Q: The target is a DUF4359 domain-containing protein from a Flavobacteriales bacterium: MDLKRRLQLYLVGLVIGGVAAYFFYGDRLTNAAWTPEEKIKQRLRSTLIQAAPEAQRALQERALQLADVRAAVDRATIDLGRTVRTSDTLYYAVDTDLKGENVRLIVVGLRDFDRDSTATLWRIEQRQ

The starting design is a 78-residue minibinder: DIKEKLLEFIDKNQEKYQSSEEGRLEFLRELLRLYRRLDRPFDQKKIESLIQKTQTLIDAKISNEEFFRLVKEILESQ

The predicted pose of the binder on its target:
């Protein structure tokens, strides 16, 4: 029973990650060939980053500014399997380092990126 | 000329936006929307550079007057 439920949750995560990747590539298949990761990074480079209140406090505790987050996103690895999609929103799992600390940045963006020039740093999670 | 139109937008709209991070973010979003409309041969590198440089100004401890001055300076340097 626990195994079946764990497999179902794992499969849901994989499906969500796959659907997010499909939407990024399905709309752009006739464009230049980019990896899923690089297309997400290019999208994030085309947005201004803001921070949700919890993330802003976490940045202040680390003595970091939003510009540092933007630089960290540019050098990051995007974990497509842990990227989560809700109805109109994508939650990107962005694995990087901040001041030598391994972190996962949860960055939020709208699916309709042509209308929105903003991405939101929702949370900073520590990684091992 | 793209640069002149962007500078005119800045001069016309300074008082419209609040002296806060949210006001700065809102102003820059509208500036970028205008830039994207004017830059028909899409120069992705110029837009990314503008975003990178103006990103530091959103949460900078500077006056609103200094914020708009620096945004203009960044545009003129492109």
């Amino acid at each position: 029973m626990d195994l079946k439920r764990r497999l179902q949750l794992y499969l849901v995560g994989l499906v969500i990650g796959g659907v997010a990747a499909y939407f990024f590539y399905g709309d752009r298949l006739t464009n230049a060939a980019w990896t899923p990761e690089e297309k997400i990074k290019q999208r994030l480079r085309s947005t201004l980053i803001q921070a949700a209140p919890e993330a802003q406090r976490a940045l202040q505790e680390r003595a970091l500014q939003l510009a540092d987050v933007r630089a960290a996103v540019d050098r990051a690895t995007i974990d497509l399997g842990r990227t989560v999609r809700t109805s109109d929103t994508l939650y990107y799992a962005v694995d990087t380092d901040l001041k030598g600390e391994n972190v996962r940045l949860i960055v939020v963006g709208l699916r309709d990126f042509d209308r929105d020039s903003t991405a939101t740093l929702w949370r900073i999670e520590q990684r091992q | 000329d793209i640069k002149e139109k962007l500078l005119e937008f800045i001069d016309k709209n300074q008082e419209k936006y609040q002296s806060s991070e949210e006001g700065r973010l809102e102003f820059l979003r509208e500036l970028l929307r205008l830039y994207r409309r004017l830059d028909r041969p899409f120069d992705q590198k110029k837009i990314e550079s503008l975003i990178q440089k103006t990103q530091t100004l959103i949460d900078a401890k500077i006056s609103n007057e200094e914020f708009f001055r620096l945004v203009k300076e960044i545009l003129e340097s492109q």

How does it sit?

A: Every structure and binding effect here is computed, not measured. From the binder's helices 2 and 3, L25, L28, L32 and I51 gather around target L48. Polar contacts flank them: binder R36 hydrogen-bonds to the target's S117 and S46 backbone, and binder Q55 to the target's R70 and I49 backbone. This design is the reference until a mutant beats it.

Q: True or false: R36N+E48D+Q55A would cost the binder some binding.

A: True, predicted binding falls sharply. No reliable pose emerges, but the shorter side chains probably forfeit the hydrogen bonds of R36 and Q55, and perhaps binder E48's contact with target R45.

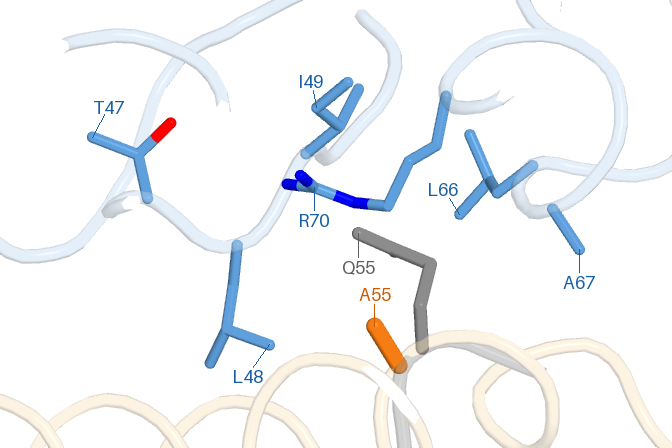
Q55A overlaid on the reference pose, with the old side chain gray, the new one orange, and target residues including I49 and R70 blue. These views use one predicted model apiece and draw its polar contacts as dashes; the text counts only contacts that most of the models share.

Q: Does L28Y+Q52D+Q55L represent an improvement?

A: No, a large predicted regression, with no dependable pose. Tyrosine may crowd target L48, where L28 rests, and leucine cannot make Q55's hydrogen bonds. Binder Q52 only grazes target R70 in the reference.

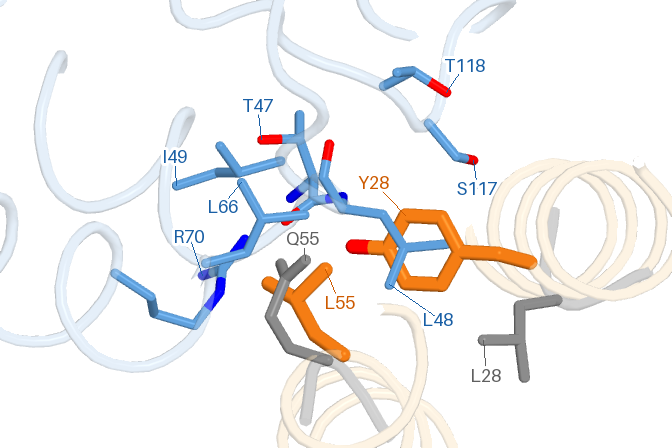
Q55L and L28Y overlaid on the reference pose, near target L48, I49 and R70.

Q: Does L25H+R29K+I58V strengthen binding?

A: Yes, predicted binding strengthens. H25 keeps leucine's contacts while its ring adds hydrogen bonds to the target's Q50 and L48 backbone. K29 trades a hydrogen bond to target T118 for a salt bridge with D116, and V58 settles against target L48 and L66. No swap can be credited alone, and all three enter the reference.

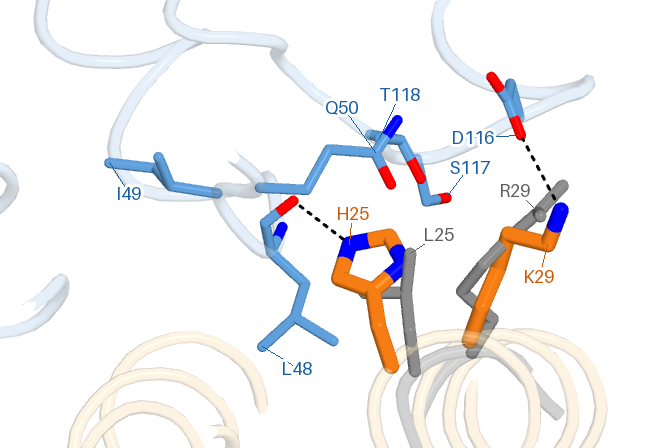
L25H and R29K with target L48, Q50, D116 and T118.

Q: Say whether E21D+L32K+R36Q raises binding.

A: It doesn't; modelled binding is far lower, and the placement is uncertain. The swaps endanger R36's hydrogen bonds and E21's bond to target Q56, and probably put a charge beside the target's hydrophobic L48.

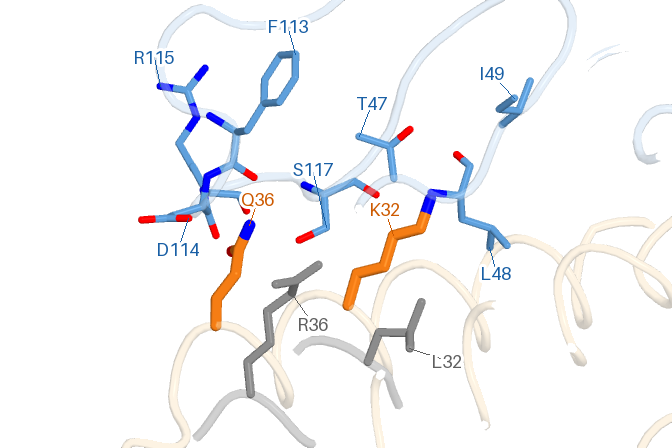
R36Q and L32K overlaid on the reference pose, near target L48 and S117.

Q: True or false: L32F would cost some binding.

A: True, a large loss is predicted. Phenylalanine leans on target L48, which L32 now only brushes, while binder V58 loses its hold there. The ring may upset the packing around that leucine.

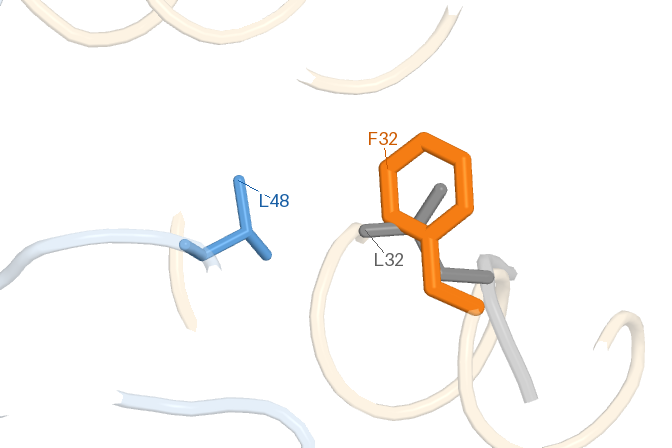
L32F beside target L48.

Q: Is K29G+V58K+D59N an improvement?

A: No, a large computed regression. Glycine gives up the salt bridge to target D116, and N59 loses the hydrogen bond to target L66's backbone. K58 reaches the backbone of target I49, but the binder shifts and its R36 lets go of target S117.

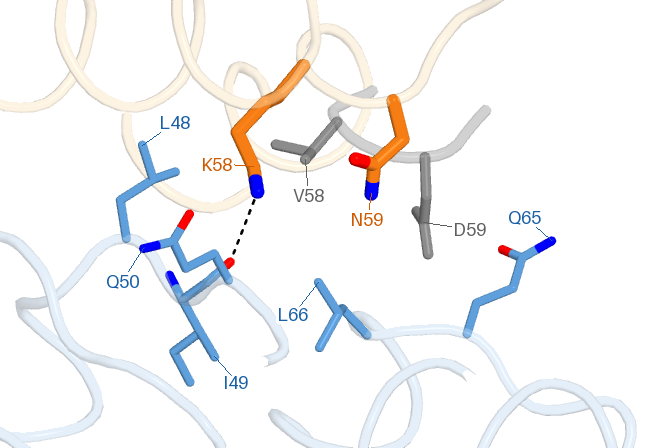
V58K and D59N with target L48, I49 and L66.

Q: Does Q55L alone strengthen binding?

A: No, predicted binding gets much weaker, with no trustworthy pose. Glutamine's amide can both donate a hydrogen bond to target I49's backbone and accept one from R70. Leucine is similar in size but does neither, suggesting that those bonds matter.

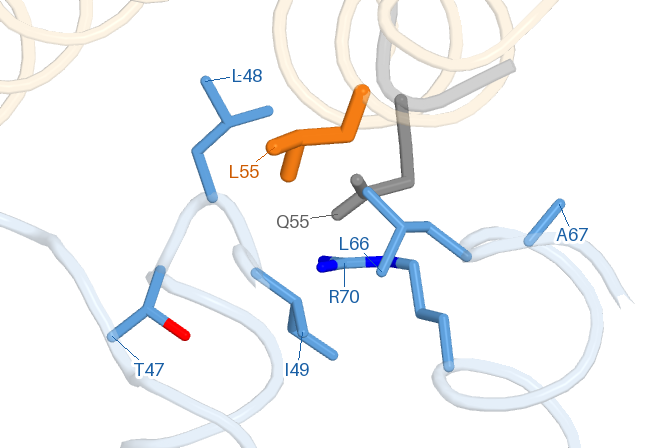
Q55L overlaid on the reference pose, near target I49, L66 and R70.

Q: Say whether I51R raises binding.

A: It doesn't; expected binding drops steeply. Binder I51 nestles among target S46, T47, L48 and R70. The mutant cannot be placed reliably, but a long, positive side chain probably fits poorly between a leucine and another arginine.

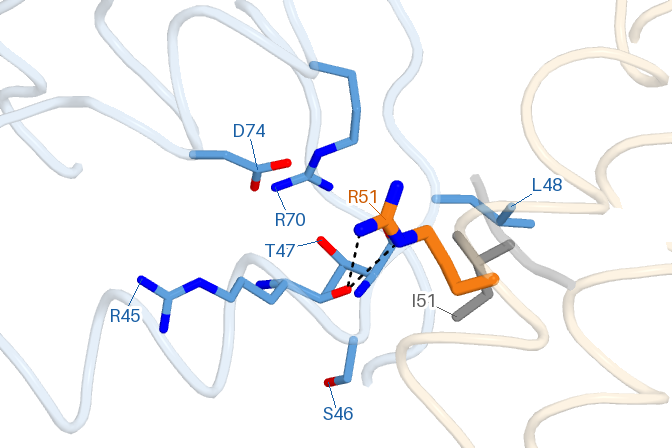
I51R with target S46, T47, L48 and R70.

Q: True or false: Q52E+T54W+Q55S would cost some binding.

A: True, binding is predicted to weaken. Serine seems too short to keep Q55's hydrogen bonds. E52 only skims target R70 despite their opposite charges, and W54 finds no lasting contact.

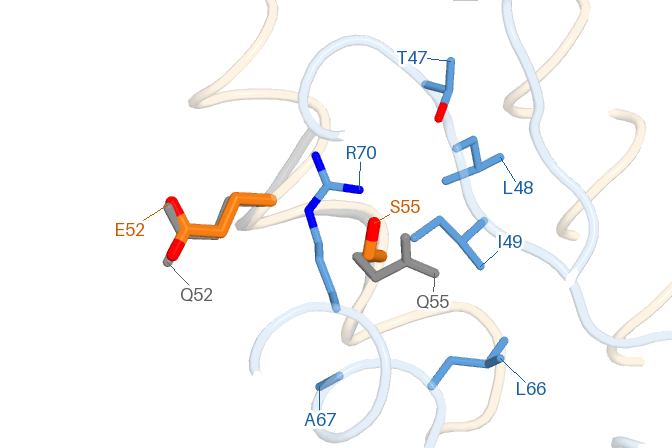
Q55S and Q52E with target L48, I49 and R70.

Q: Does Q44R+Q52F+V58L represent an improvement?

A: No, a large modelled regression. R44 keeps the hydrogen bond to target S46, F52 finds no steady partner, and L58 loses valine's snug fit against target L48 and L66. Other contacts form, however, so the size of the drop is not well explained.

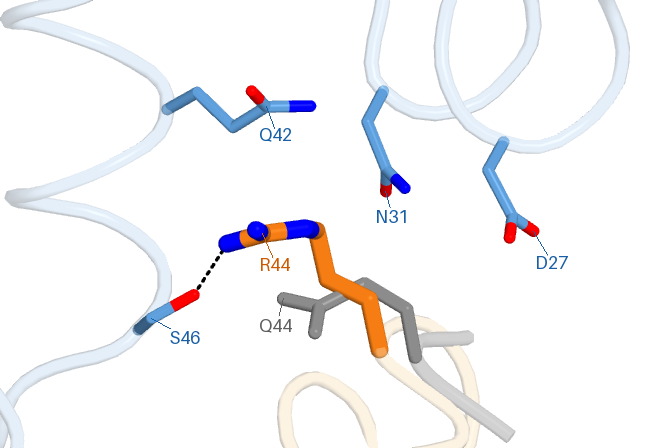
Q44R with target Q42 and S46.

Q: Does E21T+H25L+V58I strengthen binding?

A: No, computed binding is much weaker, without a settled pose. Two swaps restore starting residues. Losing H25's hydrogen bonds, and perhaps E21's bond to target Q56, is a plausible cause.

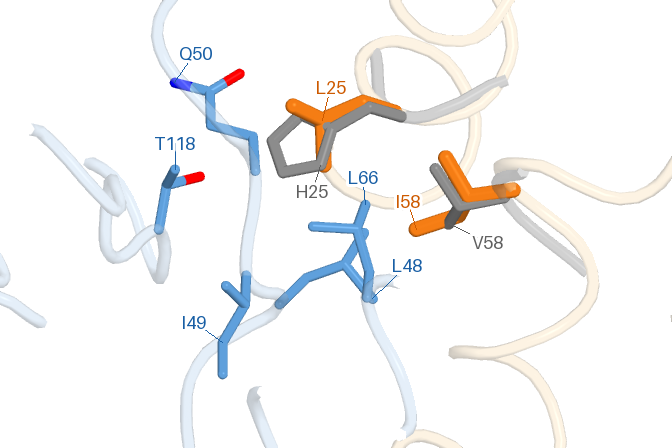
H25L and V58I overlaid on the reference pose, near target L48, Q50 and L66.

Q: Say whether H25S+R36Y+D59M raises binding.

A: It doesn't; it greatly lowers predicted binding and leaves the pose uncertain. All three replaced residues hydrogen-bond to the target's backbone, at L48, S46 and L66 respectively, so several anchors probably go at once.

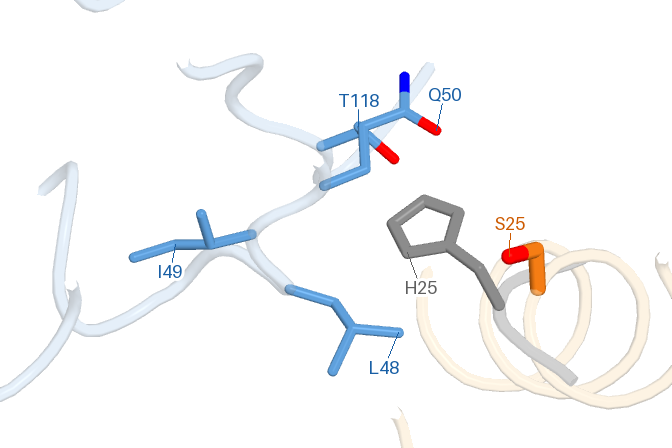
H25S overlaid on the reference pose, near target L48, Q50 and T118.

Q: True or false: I47Y+T56P+V58I would cost some binding.

A: False; it gains predicted binding. Y47 lies against target S46 and P56 against target A67, where their predecessors make little or no contact. That added surface may outweigh I58's looser fit, though no swap is isolated. Meanwhile, binder H25 exchanges its hydrogen bond to target Q50 for one to T118, and binder L32 regains target L48. This mutant becomes the reference.

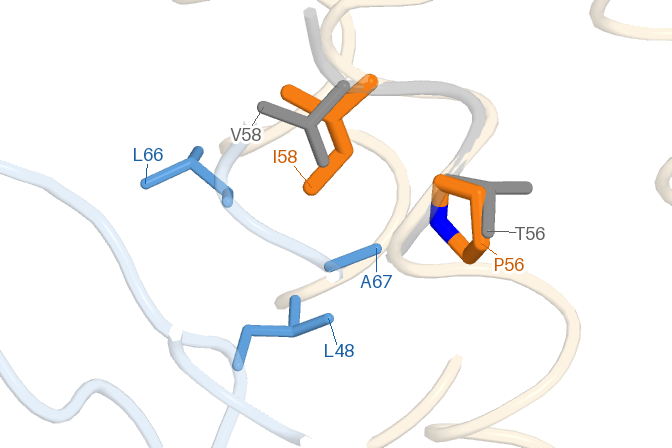
V58I and T56P with target L48, L66 and A67.

Q: Is L32F an improvement on this reference?

A: Yes, a predicted improvement, and it is kept. F32 itself hardly meets target L48, but binder R36 gains a salt bridge to target D114, and binder R33 and Y47 gain hydrogen bonds to the backbones of target D114 and S46. The benefit looks indirect. Since the same swap hurts the previous reference, it seems to depend on what occupies binder positions 47, 56 and 58.

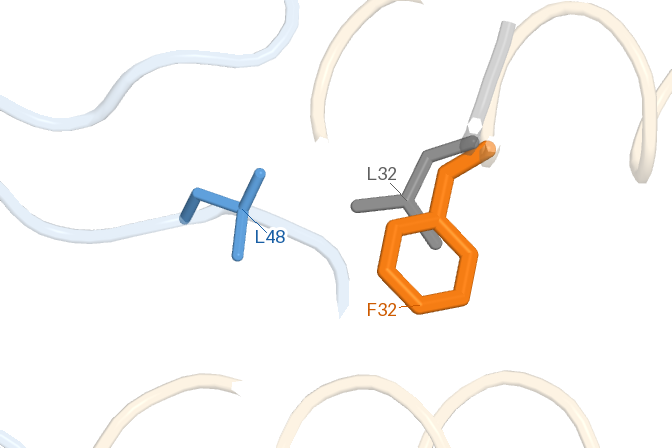
L32F beside target L48.

Q: Does R36L+Q55M+D59A strengthen binding?

A: No, modelled binding gets far weaker, and no convincing pose remains. These nonpolar side chains cannot supply the salt bridge to target D114 or the hydrogen bonds to target I49, R70 and L66, which probably explains it.

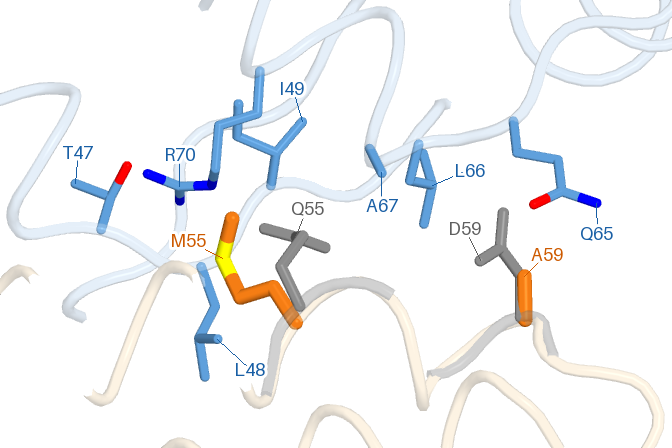
Q55M and D59A overlaid on the reference pose, near target I49, L66 and R70.

Q: Say whether E48Y raises binding.

A: It doesn't; predicted binding is much lower. Tyrosine touches target R45 and S46 but lacks the charge for glutamate's salt bridge to R45. Binder Q44 also loses its hydrogen bond to target S46. Extra bulk apparently cannot replace these polar links.

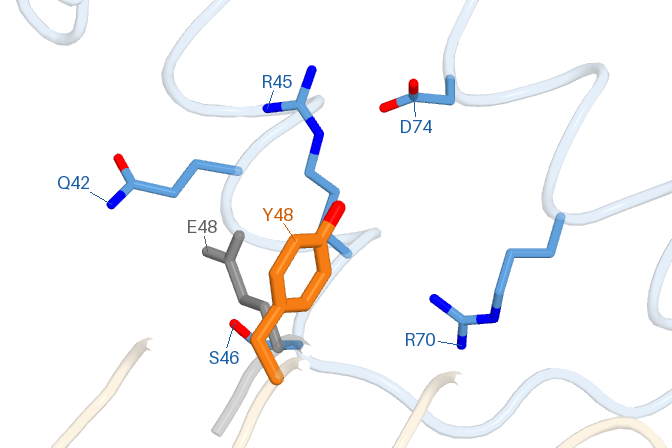
E48Y with target R45 and S46.

Q: Which design comes out best?

A: The one carrying L25H+R29K+L32F+I47Y+T56P, with position 58 back to isoleucine. It is predicted to bind far better than the start, with a confidently modelled interface.

Its sequence is: DIKEKLLEFIDKNQEKYQSSEEGRHEFLKELFRLYRRLDRPFDQKKYESLIQKTQPLIDAKISNEEFFRLVKEILESQ

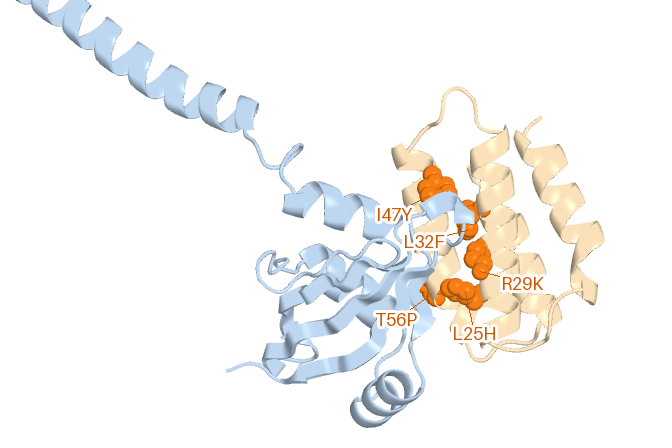
The final complex, with the target pale blue, the binder pale orange, and side chains that differ from the start as orange spheres.

Q: What does this target want from a binder?

A: The predictions favor hydrophobic side chains, binder L28 and I51, against target L48, surrounded by well-matched polar groups. Single swaps argue most directly for keeping the binder's nonpolar I51, its Q55 amide for target I49 and R70, and its acidic E48 for target R45.

Support is less direct for histidine at binder position 25, positive charges at 29 and 36 facing target D116 and D114, aspartate at 59 for target L66's backbone, and tyrosine at 47 and proline at 56 for added packing.

The predictions disfavor stripping the polar anchors or putting positive charge into the cluster around target L48. Phenylalanine at binder position 32 helps in one setting and hurts in another, so it needs judging together with the rest of the interface.